# Fitting a minibinder to a bacterial flavoprotein domain

How can a small helical protein cover exposed hydrophobic side chains while also satisfying the hydroxyls and charges scattered among them? That is the problem posed by this site on a bacterial flavoprotein domain-containing protein.

Target: MPTDPPLPSPSHPPTPQAPMGPAGPDAAAARGARVFVGVGGGIAVYKVCTLVSRLAQAGAQVTVAMTPAATRFVTPLTFQALSARPVYTSPWEHIESQDPQHIALARSCDLAIVAPATMDLLASLAHGVTRDVVCLILSAIDRRLTPVLLAPSMNEVMWSQPATRRNVAQLEADGFTVLGPATGWQACRAVGPGRLPEPEDLLAAVCDRLAQRRSGAQA

Starting 93-residue binder: QHEEEDESLLEAFDLIFIELVEFADQNGEDENGENSEKLQKLLERFFKFVENQDDEAKEMILAFLDEIEDDEDDERIKRFIERLKAKIKRRRQ

Every structure here is modelled, and every effect on binding comes from calculation rather than experiment. Each variant is built on the incumbent, the best design so far, and compared with it. Substitutions are always in the binder.

## Around the target's Tyr46

Is a variant with Leu20→Arg, Asp70→Glu and Asp71→Thr predicted to bind more tightly than the starting design? Leu20 rests on the target's Tyr46, Asp70's backbone hydrogen-bonds to Arg195, and Asp71 touches Ile43 and forms a salt bridge with Lys47.

No, predicted binding is weaker, and no reliable pose emerges. Removing the charge that pairs with Lys47 may contribute, but the three effects cannot be separated.

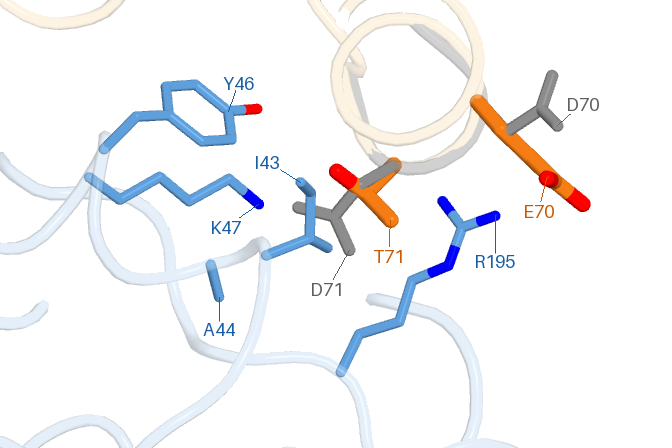
Asp71→Thr and Asp70→Glu overlaid on the incumbent's pose near Ile43, Lys47 and Arg195, with old side chains gray, new ones orange and target residues blue. Only one of the repeated predictions is pictured each time, with dashes for its possible hydrogen bonds; only those that persist from model to model count as bonds in the text.

Is Leu20→Tyr alone, which changes that same contact with the target's Tyr46, expected to worsen binding?

Yes, it does. The model cannot place this variant confidently, so one can only infer that a rigid ring suits the spot less well than leucine.

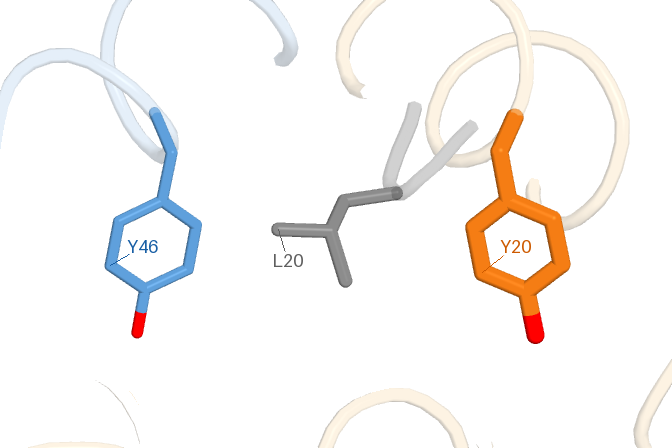
Leu20→Tyr overlaid on the incumbent's pose beside the target's Tyr46.

## Along the binder's first helix

Are Glu7→Arg, Ile18→Leu and Lys38→Arg together bad news for predicted binding? Ile18 grazes the target's Thr78, while the other two have no lasting target contact.

No, they are very good news, and all three enter the incumbent. Leu18 packs against Thr78 and Leu82, and the binder's Asp71 gains a backbone hydrogen bond to Arg195. Leucine's shape plausibly fits this patch better, though the arginines may help without touching the target.

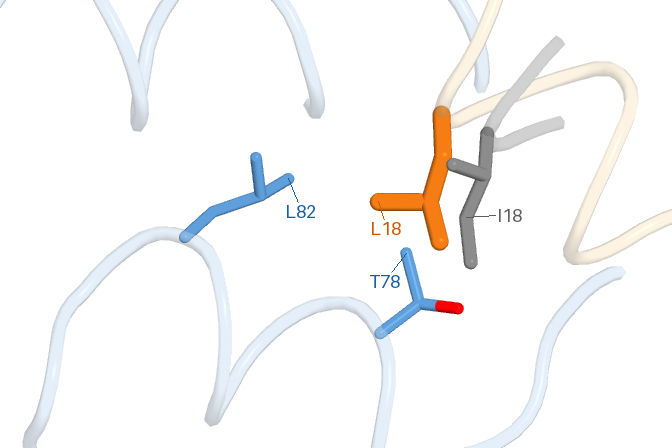
Ile18→Leu with the target's Thr78 and Leu82.

Do Val21→Glu and Asp25→Glu make the modelled association less stable? Val21 sits against the target's Cys49, and Asp25 hydrogen-bonds to Ser53 and Gln57.

Yes, much less stable, with no dependable pose. Burying a charge beside Cys49 is a likely cost, and the longer acid at 25 may overshoot its partners.

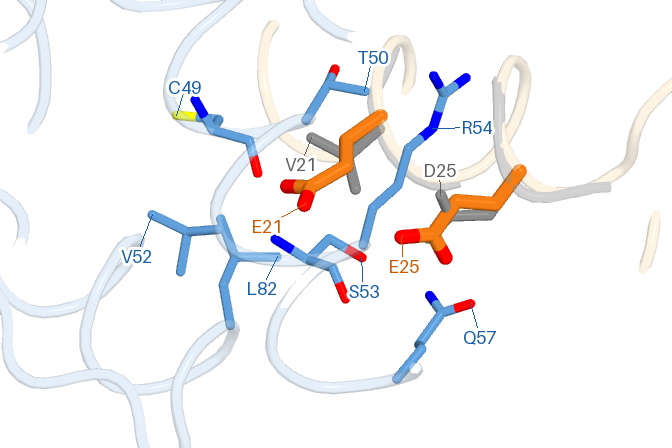
Val21→Glu and Asp25→Glu overlaid on the incumbent's pose near the target's Cys49, Ser53 and Gln57.

## Where the first and third helices meet the target

Are Leu10→Asp, Ile68→Met and Asp73→Ser harmful or helpful to the predicted complex? Leu10 covers the target's Phe73, Val74 and Thr75, Ile68 lies on Ile43 and Tyr46, and Asp73 pairs with Arg195 near the like-charged Glu198.

Very harmful. The binder shifts, Asp10 reaches only Thr75, and Ser73 loses the salt bridge, while Met68 keeps both partners. Losing hydrophobic cover and an ion pair probably outweighs any relief from repulsion.

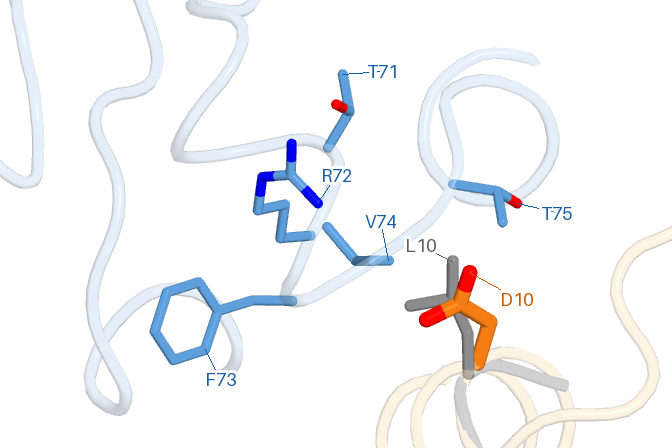
Leu10→Asp near the target's Phe73, Val74 and Thr75.

How does a variant with Phe17→Pro, Leu20→Ala and Asp71→Asn compare in predicted binding? Phe17 contacts the target's Val45, Tyr46, Cys49 and Val74, Leu20 meets Tyr46, and Asp71's contacts include the Lys47 salt bridge.

It falls far behind, and its placement is uncertain. Proline may distort the helix, alanine offers less surface, and asparagine lacks a charge, so any of them could be responsible.

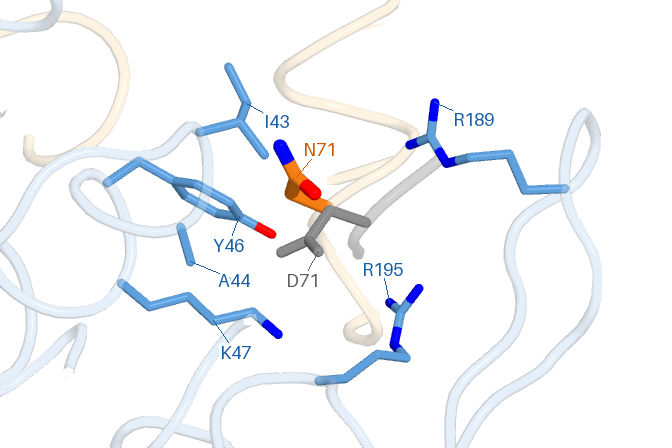
Asp71→Asn overlaid on the incumbent's pose near the target's Ile43, Lys47 and Arg195.

## The target's Arg54 and Phe73 patches

Is Ala24→Ser predicted to tighten binding? Ala24 only brushes the target's Thr50 and Arg54.

Yes, and serine joins the incumbent. Its own contacts remain faint, but the neighboring Asp25 gains a salt bridge with Arg54. The benefit therefore seems indirect, perhaps a small local adjustment that aligns the charges.

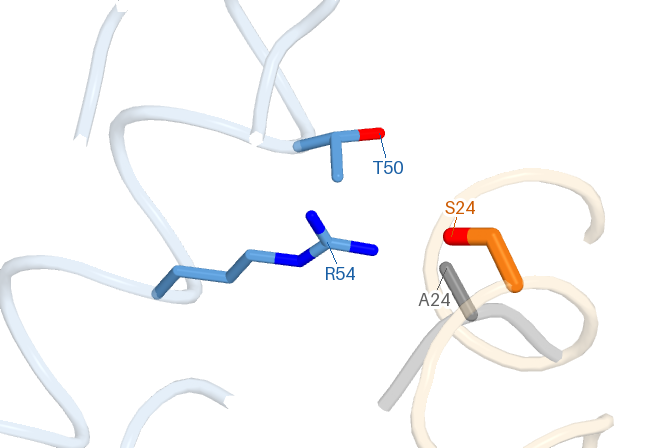
Ala24→Ser beside the target's Thr50 and Arg54.

Is a variant with Leu10→Ile, Phe13→Tyr and Asp25→Arg expected to be worse at binding? Leu10 lies across target residues 73 to 75, Phe13 skims Arg72 and Phe73, and Asp25 engages Arg54 and Gln57.

Yes, it is worse. In a shifted pose, Ile10 adds contact with Arg72 and Tyr13 stays marginal. Arg25 reaches Ser53 and Gln57, but it replaces an attraction to Arg54 with a like charge, a plausible source of the loss.

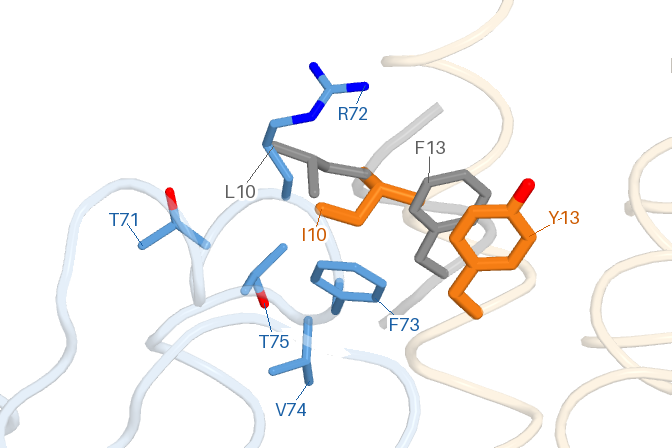
Leu10→Ile and Phe13→Tyr near the target's Arg72, Phe73, Val74 and Thr75.

Would Phe13→Lys with Phe17→Gly be bad news for modelled binding? Phe13 makes only glancing contacts, whereas Phe17 packs against the target's Val45, Tyr46, Cys49 and Val74.

No, it is good news, and both are carried forward. Gly17 hardly touches the target, but Lys13 packs on Phe73, hydrogen-bonds to Arg72's backbone and uses its own backbone to bond with Tyr46. The binder resettles, losing a few contacts but bringing its Phe64 onto Tyr46 and Phe73. Removing the rings may make room for this fit, though neither substitution is tested alone.

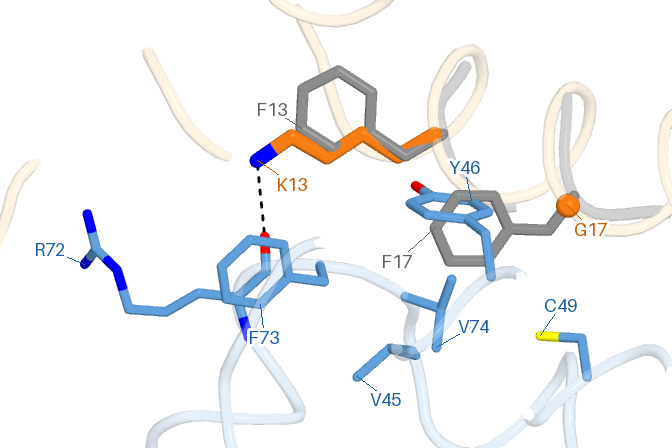
Phe17→Gly and Phe13→Lys near the target's Tyr46, Cys49, Arg72 and Phe73.

## The target's Thr75 and Thr78

Do Asp14→Asn and Leu20→Arg destabilize the predicted association? Asp14 hydrogen-bonds to the target's Thr75, its backbone included, and to Thr78. Leu20 still rests on Tyr46.

Yes, it becomes less stable. Asn14 keeps those bonds, and Arg20 even adds a hydrogen bond to Thr50 and a salt bridge with Glu198, so the contacts do not explain the decline. Neutral asparagine may simply accept hydrogen bonds less strongly.

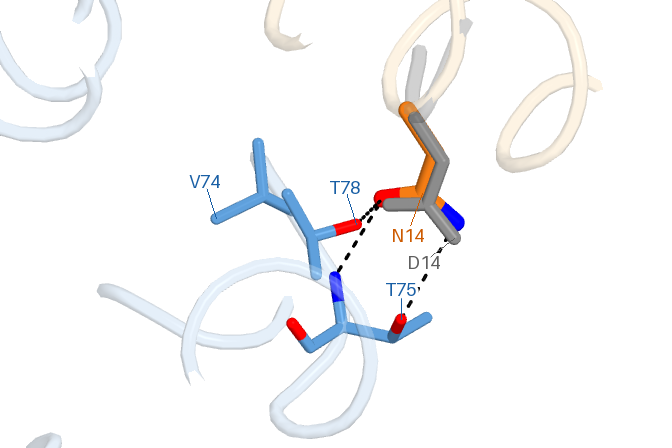
Asp14→Asn with the target's Val74, Thr75 and Thr78.

Do Glu11→Ala and Asp14→Thr harm or help the modelled complex? Glu11 has no persistent target contact, while Asp14 holds both target threonines.

They harm it greatly. Thr14 loses the bond to Thr75's backbone and now bonds to Thr78 through its own backbone. The pose moves, and the binder's Asp70 releases Arg195. A single hydroxyl probably cannot reproduce the carboxylate's network.

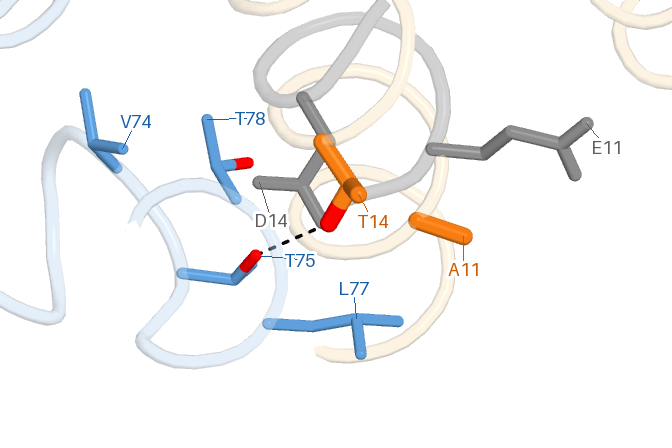
Asp14→Thr and Glu11→Ala near the target's Thr75 and Thr78.

Where does predicted binding stand when Asp14→Thr, at the same threonine pair, comes with Asn52→Glu, at a position making no steady target contact?

Far behind the incumbent. Thr14 keeps both bonds to Thr75 but loses the one to Thr78, and the shifted binder's Phe64 leaves the target's Phe73. A second large drop with a different companion points toward position 14.

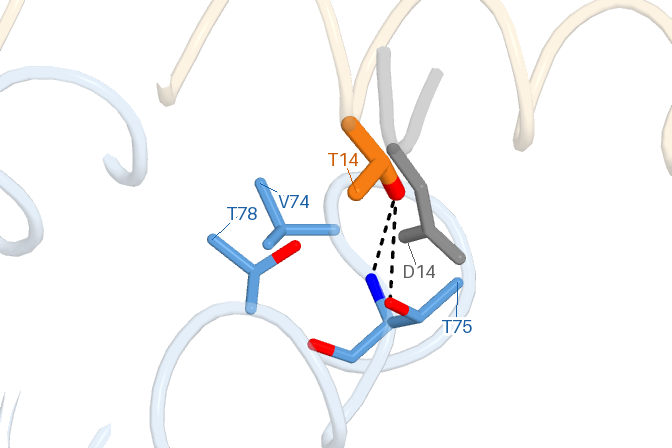
Asp14→Thr with the target's Val74, Thr75 and Thr78.

Is tighter binding predicted for Asp14→Thr with Leu20→Tyr, altering the contacts with both the target's threonines and its Tyr46?

No, it is weaker. Tyr20 still meets Tyr46, but Thr14 misses Thr75's backbone, and the displaced binder loses backbone hydrogen bonds from Lys13, Asp70 and Asp71. Every Asp14→Thr variant has moved, suggesting that aspartate helps fix the binder's position.

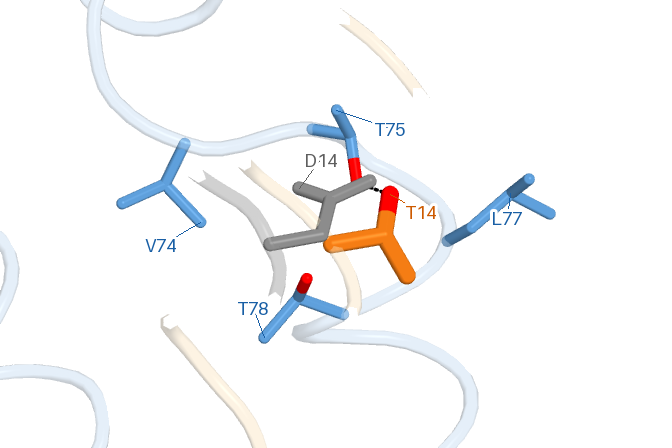
Asp14→Thr near the target's Thr75, Leu77 and Thr78.

## Both sides of the target's Tyr46

Are Asp71→Tyr and Lys87→Ile expected to make binding worse? Asp71 contacts the target's Ile43, Lys47 and Arg195, and Lys87 has no regular partner on the target.

No, the designs are comparable, and the incumbent stays. Tyr71 packs broadly and hydrogen-bonds to Leu196's backbone, while the binder's Glu72 takes over the Lys47 salt bridge. However, the pose shifts and Phe64 leaves Tyr46 and Phe73, so gains and losses appear to cancel.

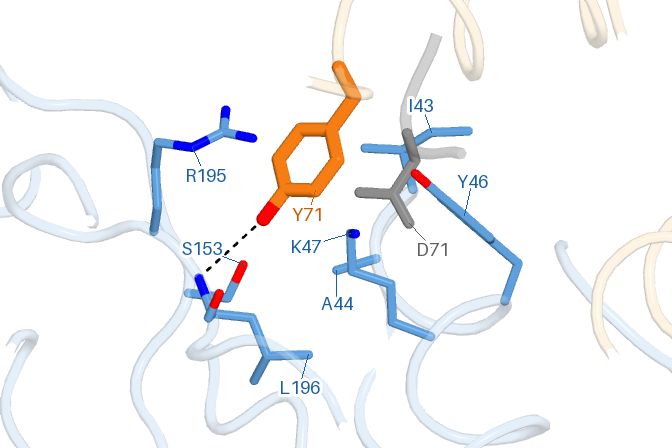
Asp71→Tyr among the target's Ile43, Tyr46, Lys47, Arg195 and Leu196.

Do Val21→Ser, Ser24→Ile and Arg76→Tyr spell bad news for predicted binding? Val21 nestles against the target's Cys49, Thr50 and Leu82, Ser24 lightly touches Thr50 and Arg54, and Arg76 makes no steady contact.

Yes, very bad news. Ser21 hydrogen-bonds to Thr50 but leaves Cys49 and Leu82, and Ile24 meets Tyr46 as the binder moves. Asp25 also loses Gln57. The new polar bonds probably cannot repay the lost hydrophobic fit.

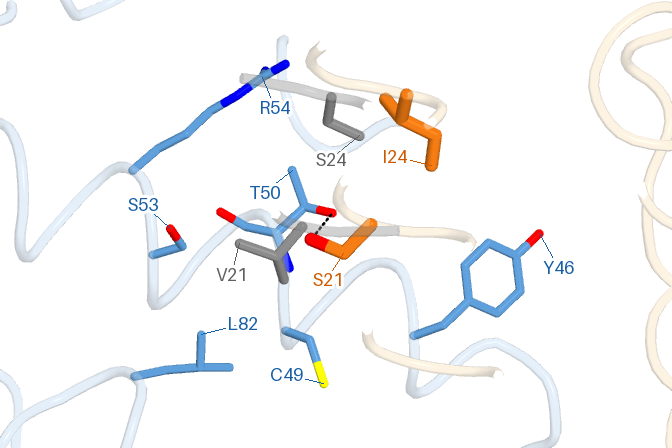
Val21→Ser and Ser24→Ile near the target's Tyr46, Cys49, Thr50 and Leu82.

Do Lys13→Arg, Leu20→Tyr and Glu75→Lys leave the computed association less stable? Lys13 engages the target's Tyr46, Arg72 and Phe73, Leu20 contacts Tyr46, and Glu75 has no lasting target partner.

Yes, it is less stable. The pose shifts, yet Arg13 and Tyr20 keep their predecessors' contacts, leaving no clear structural explanation. Tyr20 is a suspect because it also lowered predicted binding alone.

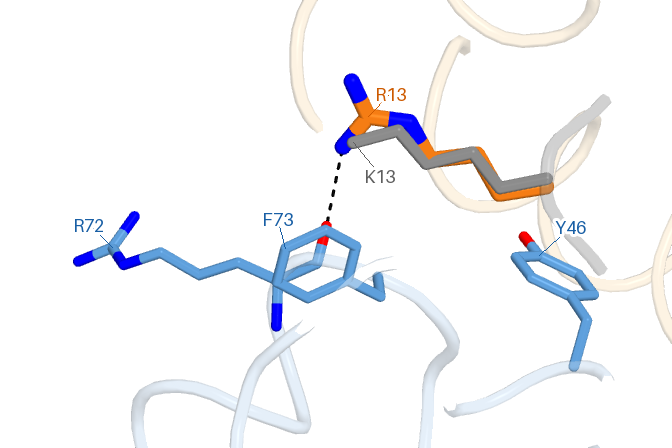
Lys13→Arg with the target's Tyr46, Arg72 and Phe73.

## What this target wants

The best design carries Glu7→Arg, Phe13→Lys, Phe17→Gly, Ile18→Leu, Ala24→Ser and Lys38→Arg. It is predicted to bind far better than the starting design, with a confidently modelled interface.

Its sequence: QHEEEDRSLLEAKDLIGLELVEFSDQNGEDENGENSERLQKLLERFFKFVENQDDEAKEMILAFLDEIEDDEDDERIKRFIERLKAKIKRRRQ

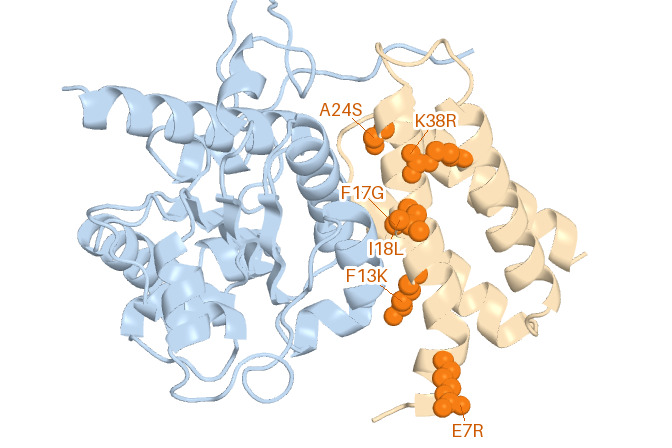
The whole final complex, with the target pale blue, the binder pale orange and side chains that differ from the start as orange spheres.

The predictions favor compact hydrophobic side chains on the binder's first helix: Leu10 at the target's Thr75, Leu18 at Leu82, Leu20 at Tyr46, and Val21 among Cys49, Thr50 and Leu82. Lys13 and Gly17 are favored as a pair, with the third helix's Phe64 and Ile68 covering the target's Ile43 and Tyr46.

They also favor well-placed acids: binder Asp14 for the target's Thr75 and Thr78, Asp25 beside Ser24 for Arg54, and Asp73 for Arg195. Asp71 pairs with Lys47, although a variant with tyrosine there holds level.

What the predictions discourage, mostly on evidence from combined substitutions, is replacing Asp14, putting an acid at 10 or a polar residue at 21, enlarging Leu20, reversing the charge at 25, or placing proline within the first helix. Extra contacts alone do not guarantee better predicted binding.